Engineer: The target is a cupin type-2 domain-containing protein from Haloferax sulfurifontis. Its site combines hydrophobic strand residues with a loop carrying histidines and prolines.

The target sequence: MVEHAALADLPPVMHASVFETDRPKTVRLRLEAGDEVPAHSHPGFDIVFHVVDGRMELTLDGETHEVAAGELMRFGGDRDISPRAPVDCSAVLVFAPTADD

The starting nanobody: QVQLQESGGGLVQAGGSLRLSCAASGSDIVIFSADWDRQAPGKQRELVATITSGGSTKYADSVKGRFTISRDNAKNTVYLQMNSLKPEDTAVYYCNAKIIDRFFGIADYWGQGTQVTVSS

Computed backbone of the complex, before any changes:
């Protein structure tokens, strides 16, 4: 099955599933200026975090990274992550299941 | 599954204090924002206090200066510190929260309520 989506068609809410499939799970996260998601982890996944509008401050296990529009980060879901929005912003996240030994 | 559990209600004399707790339980979840509401007998539910994801707070005029909402993100818990209690504060207090799951999905949850009774 092939799915196709335009980010512009997604509703203007915090969370939107980009595709119906959960493998991989693909999410558009939208935050308003001043929003902060408390640190939490995503066991069983590697995460690609692609900021598409604005910028986010992404704290990974206490270390803060600035991610601007057009930039990506990749990290393991076993980390505690906390995105913060200094400005209105959005990102696309892909949750890729890990292949553990 | 995700649940909100309130505690700390009870009977207290006027002028006294109570601290309500609202704990969120579940795997890989966090509280984004939370409210405390109350409903006295024969009255409509009233918003008492709000705390946003960024930590900003807002209070009903009737409780300003007496009640404080706070959060402990490490414990997934929101508190309502109620000081200088009056008989008019007698109500069932409800916690509700927006909770984020491991995929940044967000949903609203409500607790069952805890009774606060203030005697004169």
């Amino acid at each position: 099955m092939v799915e196709h989506a335009a980010l512009a068609d997604l509703p203007p809410v915090m969370h939107a599933s980009v595709f119906e499939t959960d493998r991989p799970k693909t999410v558009r996260l939208r935050l308003e200026a001043g929003d902060e998601v408390p640190a939490h982890s995503h066991p069983g996944f590697d995460i690609v975090f692609h900021v598409v509008d604005g910028r986010m401050e992404l704290t990974l296990d206490g270390e803060t990274h600035e991610v601007a529009a057009g930039e990506l980060m990749r990290f393991g879901g076993d980390r505690d992550i906390s995105p913060r929005a200094p400005v209105d912003c959005s990102a696309v996240l892909v949750f890729a299941p890990t292949a553990d030994d | 599954q995700v649940q909100l559990q309130e505690s700390g209600g009870g009977l207290v004399q006027a002028g006294g204090s109570l601290r309500l707790s609202c704990a969120a339980s579940g795997s890989d979840i966090v509280i984004f924002s939370a409210d405390w509401d109350r409903q006295a007998p024969g009255k409509q539910r009233e918003l008492v206090a709000t705390i946003t994801s960024g930590g900003s707070t807002k209070y009903a005029d009737s409780v300003k200066g007496r009640f404080t909402i706070s959060r402990d993100n490490a414990k997934n818990t929101v508190y309502l510190q109620m000081n200088s209690l009056k008989p008019e504060d007698t109500a069932v207090y409800y916690c509700n929260a927006k909770i984020i799951d491991r995929f940044f999905g967000i949903a609203d949850y409500w607790g069952q309520g805890t009774q606060v009774t203030v005697s004169s």

Analyst: The structures and binding effects, however plausible, are predictions rather than measurements. Numbering is sequential along each chain, with no antibody scheme. In the binder's CDR3, F104 sits among target L29, V37, H40, H42, P83, L93 and F95, while F103 rests on target K25, F45 and F95. CDR1 and CDR2 lie along the target loop from D35 to P43. Each variant is compared with the parent, the best design so far.

Engineer: Would the I106K variant, that is I106→K, lose grip on the target?

Analyst: Yes, its predicted grip loosens sharply. I106 in CDR3 lies against target M14, and with lysine no reliable complex emerges. A charged side chain is probably a poor partner for that nonpolar methionine.

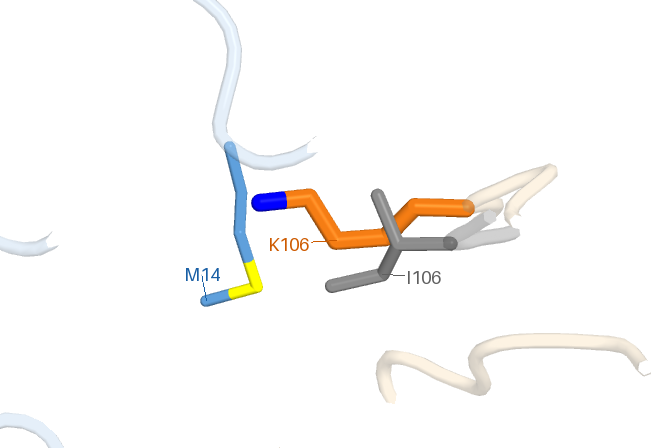
I106→K beside target M14, with the old side chain gray, the new one orange and target residues blue. Only one of the repeated predictions is pictured each time, with dashes for its possible hydrogen bonds; the text goes by what most predictions agree on, which may be fewer bonds.

Engineer: Would R102→Q help or hurt the interaction?

Analyst: It is predicted to help, and this variant becomes the parent. The CDR3 residue keeps its backbone hydrogen bond to target H42. Glutamine also packs against that histidine and hydrogen-bonds to the backbone of target P43, so a shorter, neutral side chain may fit this loop better.

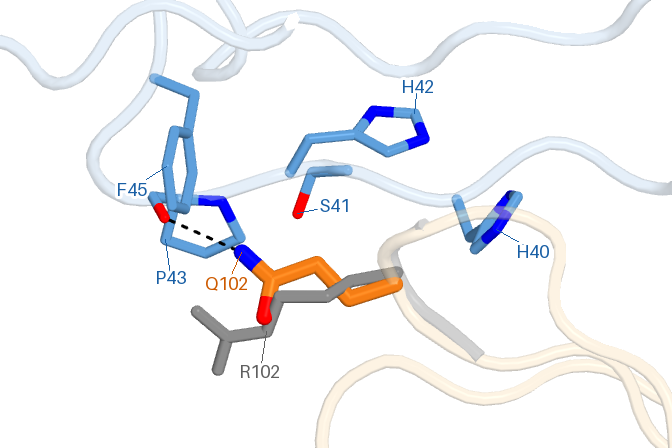
R102→Q with target H40, S41, H42, P43 and F45.

Engineer: Would dropping G54→S + F103→Y from the panel mean missing a better binder?

Analyst: No, predicted binding declines steeply. Position 54 in CDR2 only grazes target G34 and E36 either way, and tyrosine keeps the contacts with target K25, F45 and F95. However, hydrogen bonds from binder S53 to target D35 and binder Q102 to target P43 disappear. Neither mutation can be blamed alone.

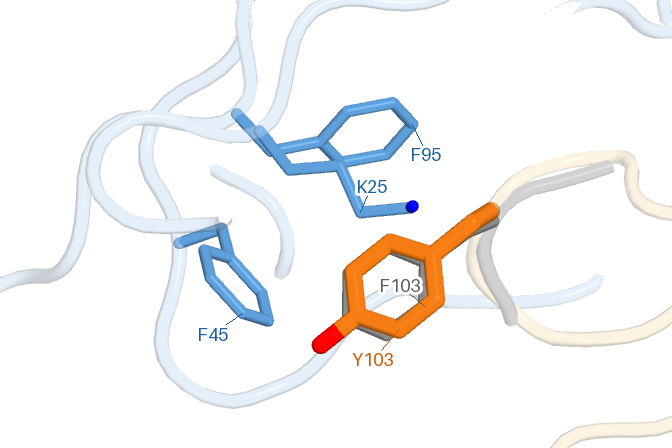
F103→Y with target K25, F45 and F95.

Engineer: Gain, loss or no change from V30→I + Q102→R?

Analyst: A large computed loss. Isoleucine in CDR1 still meets target P38 and H40. Arginine keeps glutamine's hydrogen bonds but leans on target F45 instead of H42. Binder D28 leaves target P43, and binder D101 loses its backbone hydrogen bond to target H40, suggesting that the bulkier pair shifts the loops.

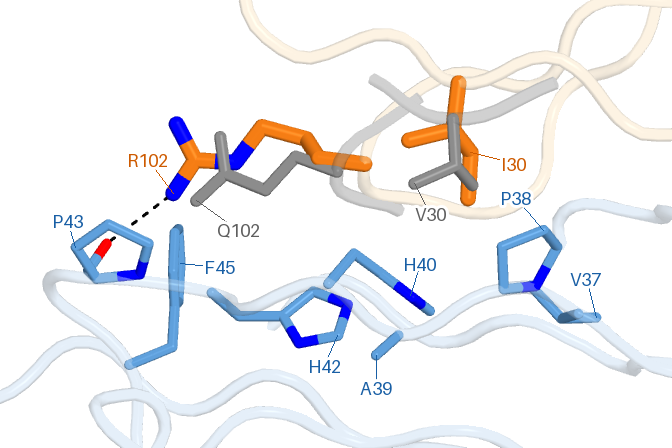
V30→I + Q102→R with target P38, H40, H42, P43 and F45.

Engineer: Quick check on F32→G + S53→P: gain, loss or wash?

Analyst: A heavy predicted loss, with no dependable pose. F32 in CDR1 covers target M14, D35 and V37, while S53 in CDR2 hydrogen-bonds to target D35 and the E36 backbone. Glycine removes the ring, and proline removes hydrogen-bond donors. Either could be responsible.

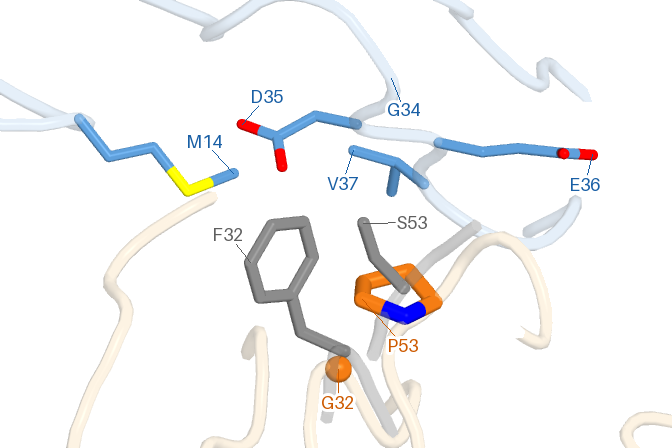
F32→G + S53→P laid onto the parent's pose, with target M14, D35, E36 and V37.

Engineer: Is binding impaired by I100→L + F104→L?

Analyst: Yes, it is predicted to weaken. In CDR3, L100 keeps target M14 and V37, but L104 retains only target L29, H40 and H42, losing V37, P83, L93 and F95. Binder F32, D101 and Q102 also lose contacts. Leucine probably underfills the pocket around 104, though the mutations aren't separated here.

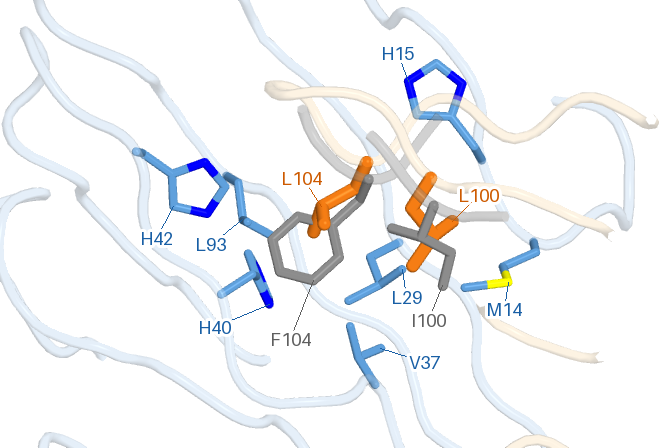
I100→L + F104→L with target M14, L29, V37, H40 and H42.

Engineer: If F103→S + F104→Y were made, would it lose grip?

Analyst: Yes, the modelled grip is far looser. The parent's neighboring rings cover a broad surface, including target L29, F45, L93 and F95, whereas this variant has no trustworthy placement. The cause could be the missing ring at 103, the added hydroxyl at 104, or both.

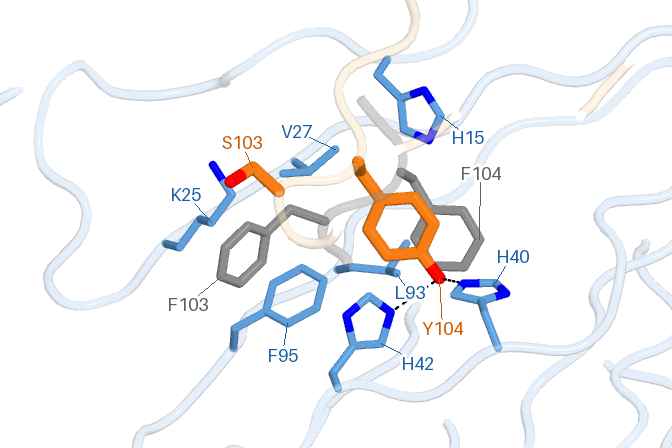
F103→S + F104→Y with target K25, H40, H42, L93 and F95.

Engineer: Does F104→W help or hurt?

Analyst: It hurts predicted binding badly. Tryptophan keeps all of phenylalanine's packing partners and adds a hydrogen bond to target H42, while binder D101 loses its backbone bond to target H40. Those contacts hardly explain so large a drop, but the bigger ring may crowd the pocket.

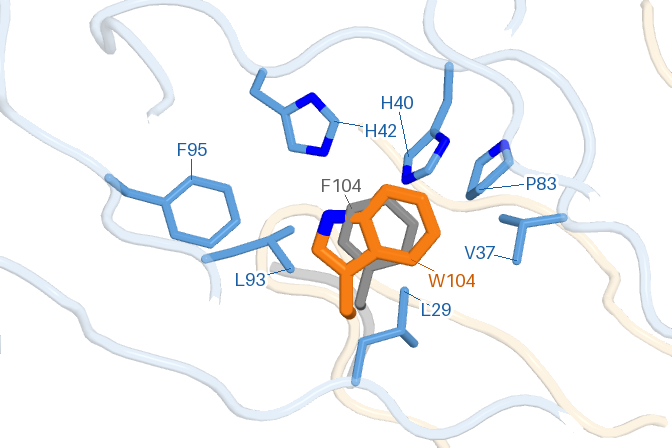
F104→W among target L29, V37, H40, H42, P83, L93 and F95.

Engineer: If I leave out S53→G + I100→V, am I missing a better binder?

Analyst: No, it is expected to bind about the same, so the parent stays. G53 loses the hydrogen bond to target D35 but bonds backbone to backbone with target E36. V100 keeps target V37 and releases M14, and binder Q102 loses its bond to target P43. New contacts may compensate: binder D28 hydrogen-bonds to target S41, and binder F32 reaches target E36.

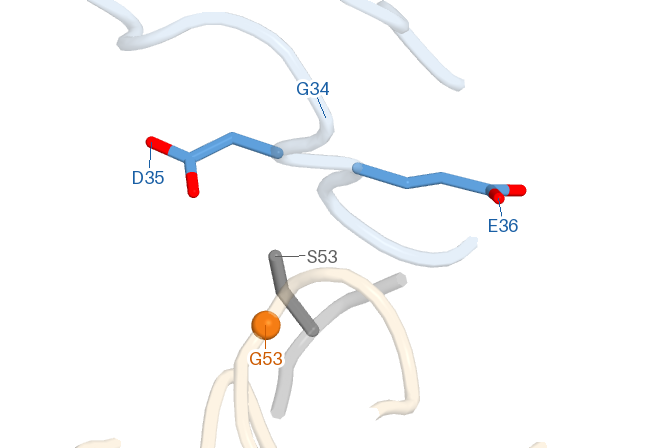
S53→G with target G34, D35 and E36.

Engineer: Is F103→S a gain, a loss or no change?

Analyst: A large predicted loss, and no convincing complex forms. Small, polar serine presumably cannot replace the ring's packing against target K25, F45 and F95. This mutation alone could therefore account for the result of F103→S + F104→Y.

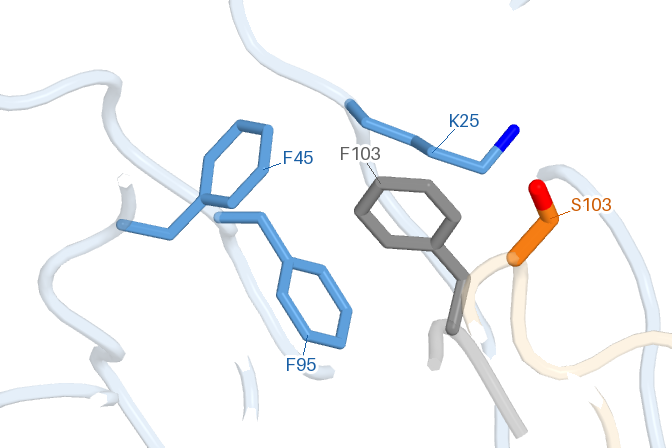
F103→S laid onto the parent's pose, with target K25, F45 and F95.

Engineer: Sanity check on T52→S + G105→K: gain, loss or wash?

Analyst: A predicted wash, and neither is carried forward. Position 52 in CDR2 makes no lasting target contact with either residue. In CDR3, lysine rests against target H15, which glycine only brushes, while binder Q102 loses its bond to target P43. There seems to be room for a long side chain at 105.

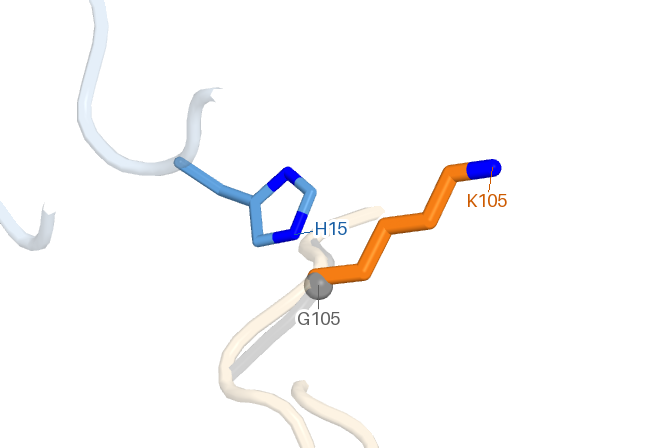
G105→K beside target H15.

Engineer: Does V30→T impair binding?

Analyst: Yes, severely in the prediction. Binder V30 sits against target P38 and H40, and with threonine the pose becomes uncertain. Threonine has nearly valine's shape, with a hydroxyl replacing a methyl, so polarity is the likely problem.

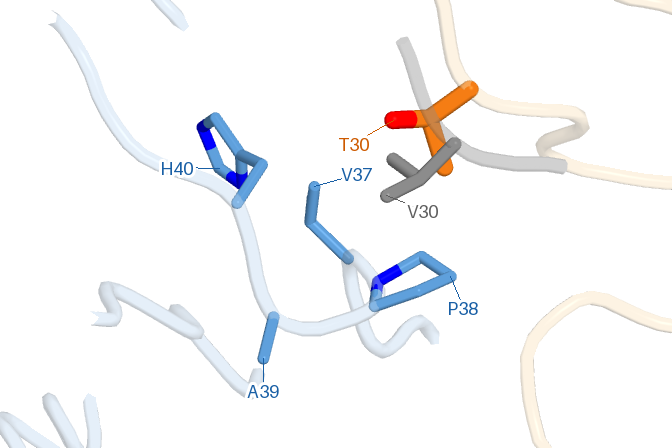
V30→T with target V37, P38, A39 and H40.

Engineer: Would G54→S + F103→I loosen the grip?

Analyst: Yes, the computed grip is much weaker, with no settled pose. Branched isoleucine may not reproduce the flat ring's fit against target K25, F45 and F95. But G54→S, near target G34 and E36, also accompanies F103→Y, so it could contribute to both losses.

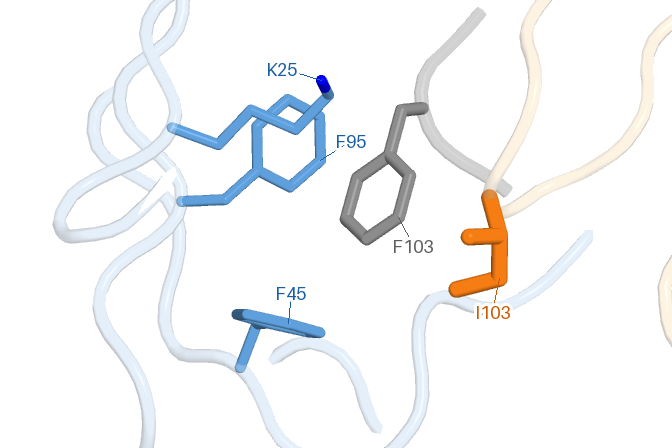
F103→I laid onto the parent's pose, with target K25, F45 and F95.

Engineer: Would V30→M + G54→K help or hurt?

Analyst: It is predicted to hurt greatly, and the binder can't be placed reliably. Methionine may be too long for valine's spot against target P38 and H40. Lysine, despite the acidic target E36 nearby, may disturb a CDR2 turn that needs glycine's flexibility. Their effects can't be separated.

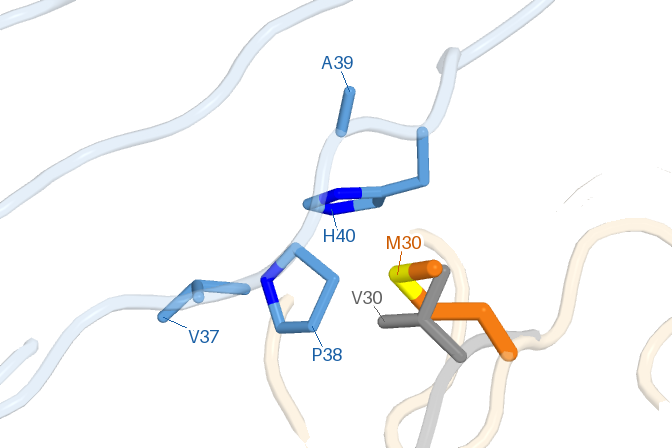
V30→M with target V37, P38, A39 and H40.

Engineer: Would skipping Q102→V + F104→N cost me a better binder?

Analyst: No, expected binding falls sharply, with no credible pose. Valine lacks the amide that reaches the backbone of target P43. Asparagine puts a small polar group where the ring meets target L29, V37, L93 and F95. The latter looks more costly, but that is inference.

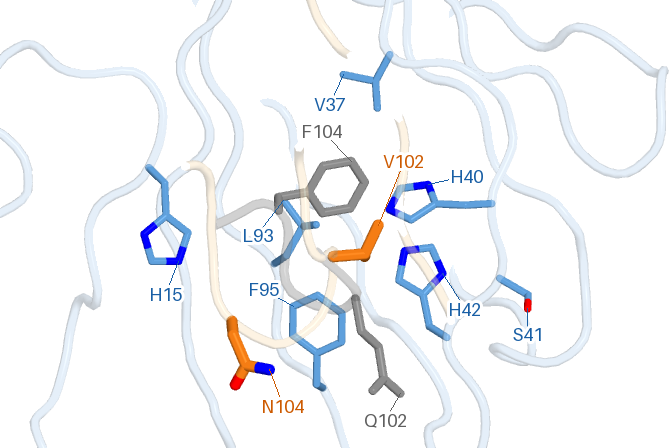
Q102→V + F104→N laid onto the parent's pose, with target V37, H40, H42, L93 and F95.

Engineer: Gain, loss or no change with V30→D?

Analyst: A large modelled loss. Valine's packing against target P38 and H40 gives way to an undefined pose. Burying a carboxylate there probably costs too much, which agrees with threonine's result and suggests a nonpolar spot.

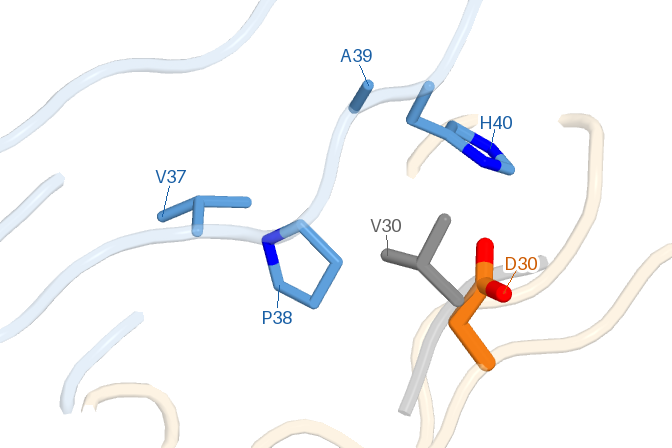
V30→D with target V37, P38, A39 and H40.

Engineer: Quick check on F104→Y + G105→E: gain, loss or wash?

Analyst: A predicted gain, and both mutations join Q102 in the parent. Tyrosine keeps the ring's packing except with target P83, and hydrogen-bonds to target H40 and H42. Glutamate rests on target H15, which glycine scarcely reaches. These additions apparently outweigh losing binder V30's packing and D101's backbone bond with target H40, plus binder Q102's bond to target P43. Neither mutation earns the credit alone.

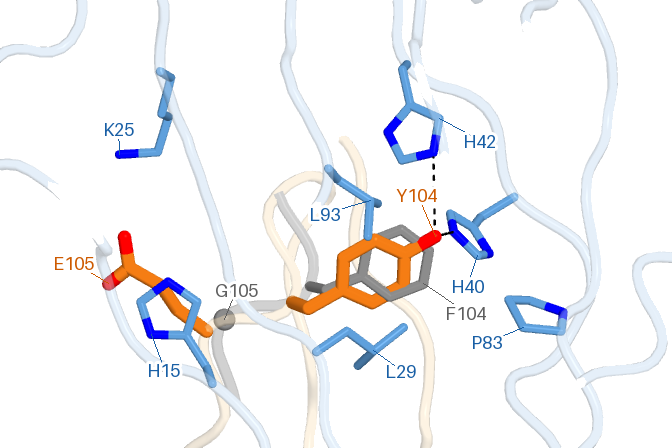
F104→Y + G105→E with target H15, L29, H40, H42, P83 and L93.

Engineer: Is binding impaired by F32→W + Y104→L?

Analyst: Yes, predicted binding is far weaker. W32 keeps target M14, D35 and V37 and adds L31. L104 holds only target L29 and H40, losing the histidine hydrogen bonds, and binder I100 slips off target V37. An underfilled pocket again seems likely, though tryptophan may contribute.

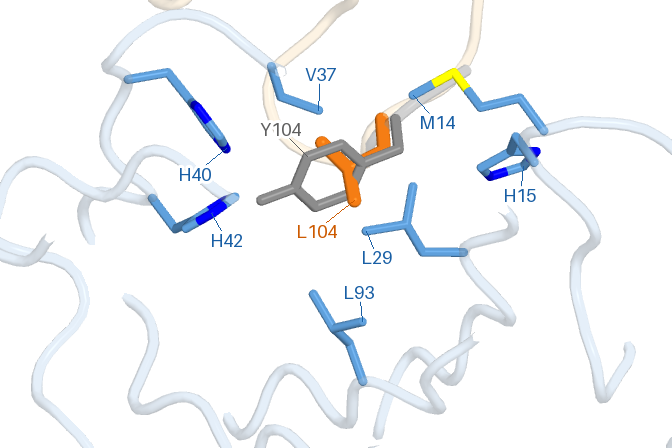
Y104→L with target L29, V37, H40, H42 and L93.

Engineer: Which design comes out best?

Analyst: The one carrying R102→Q + F104→Y + G105→E. It is predicted to bind far better than the start, and its modelled interface is confident.

Its sequence: QVQLQESGGGLVQAGGSLRLSCAASGSDIVIFSADWDRQAPGKQRELVATITSGGSTKYADSVKGRFTISRDNAKNTVYLQMNSLKPEDTAVYYCNAKIIDQFYEIADYWGQGTQVTVSS

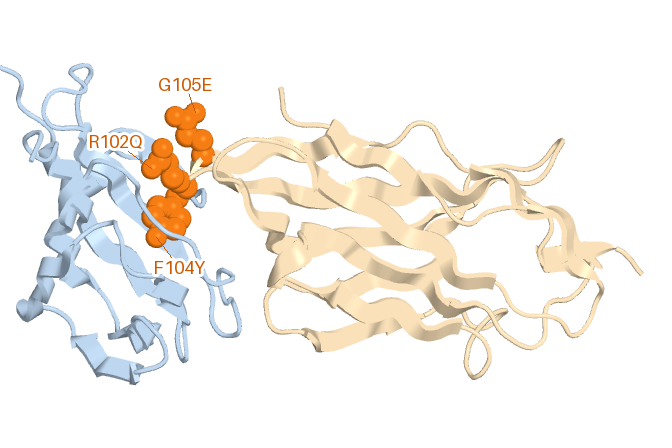
The whole final complex, with the target pale blue, the binder pale orange and the side chains changed by R102→Q + F104→Y + G105→E as orange spheres.

Engineer: So what does this target want from a binder?

Analyst: The predictions favor neighboring aromatic rings in CDR3. Binder F103 covers target K25, F45 and F95, and phenylalanine or tyrosine at 104 fills the hydrophobic pocket edged by target H40 and H42. The best combination pairs Y104, bonding to those histidines, with E105 against target H15. Glutamine is preferred to arginine at binder position 102, though its bond to target P43 appears dispensable.

Around that core, they favor keeping the binder's small, nonpolar V30 against target P38, and its hydrophobic F32, I100 and I106 around target M14. Binder S53 supplies hydrogen bonds to target D35 and E36, although S53→G + I100→V is tolerated, as is T52→S + G105→K.

The clearest things to avoid in the binder are polarity or charge at 30, lysine at 106, serine at 103 and tryptophan at 104. Smaller nonaromatic residues at 104 and replacements for G54 or F32 also look unfavorable, but that evidence comes only from paired mutations.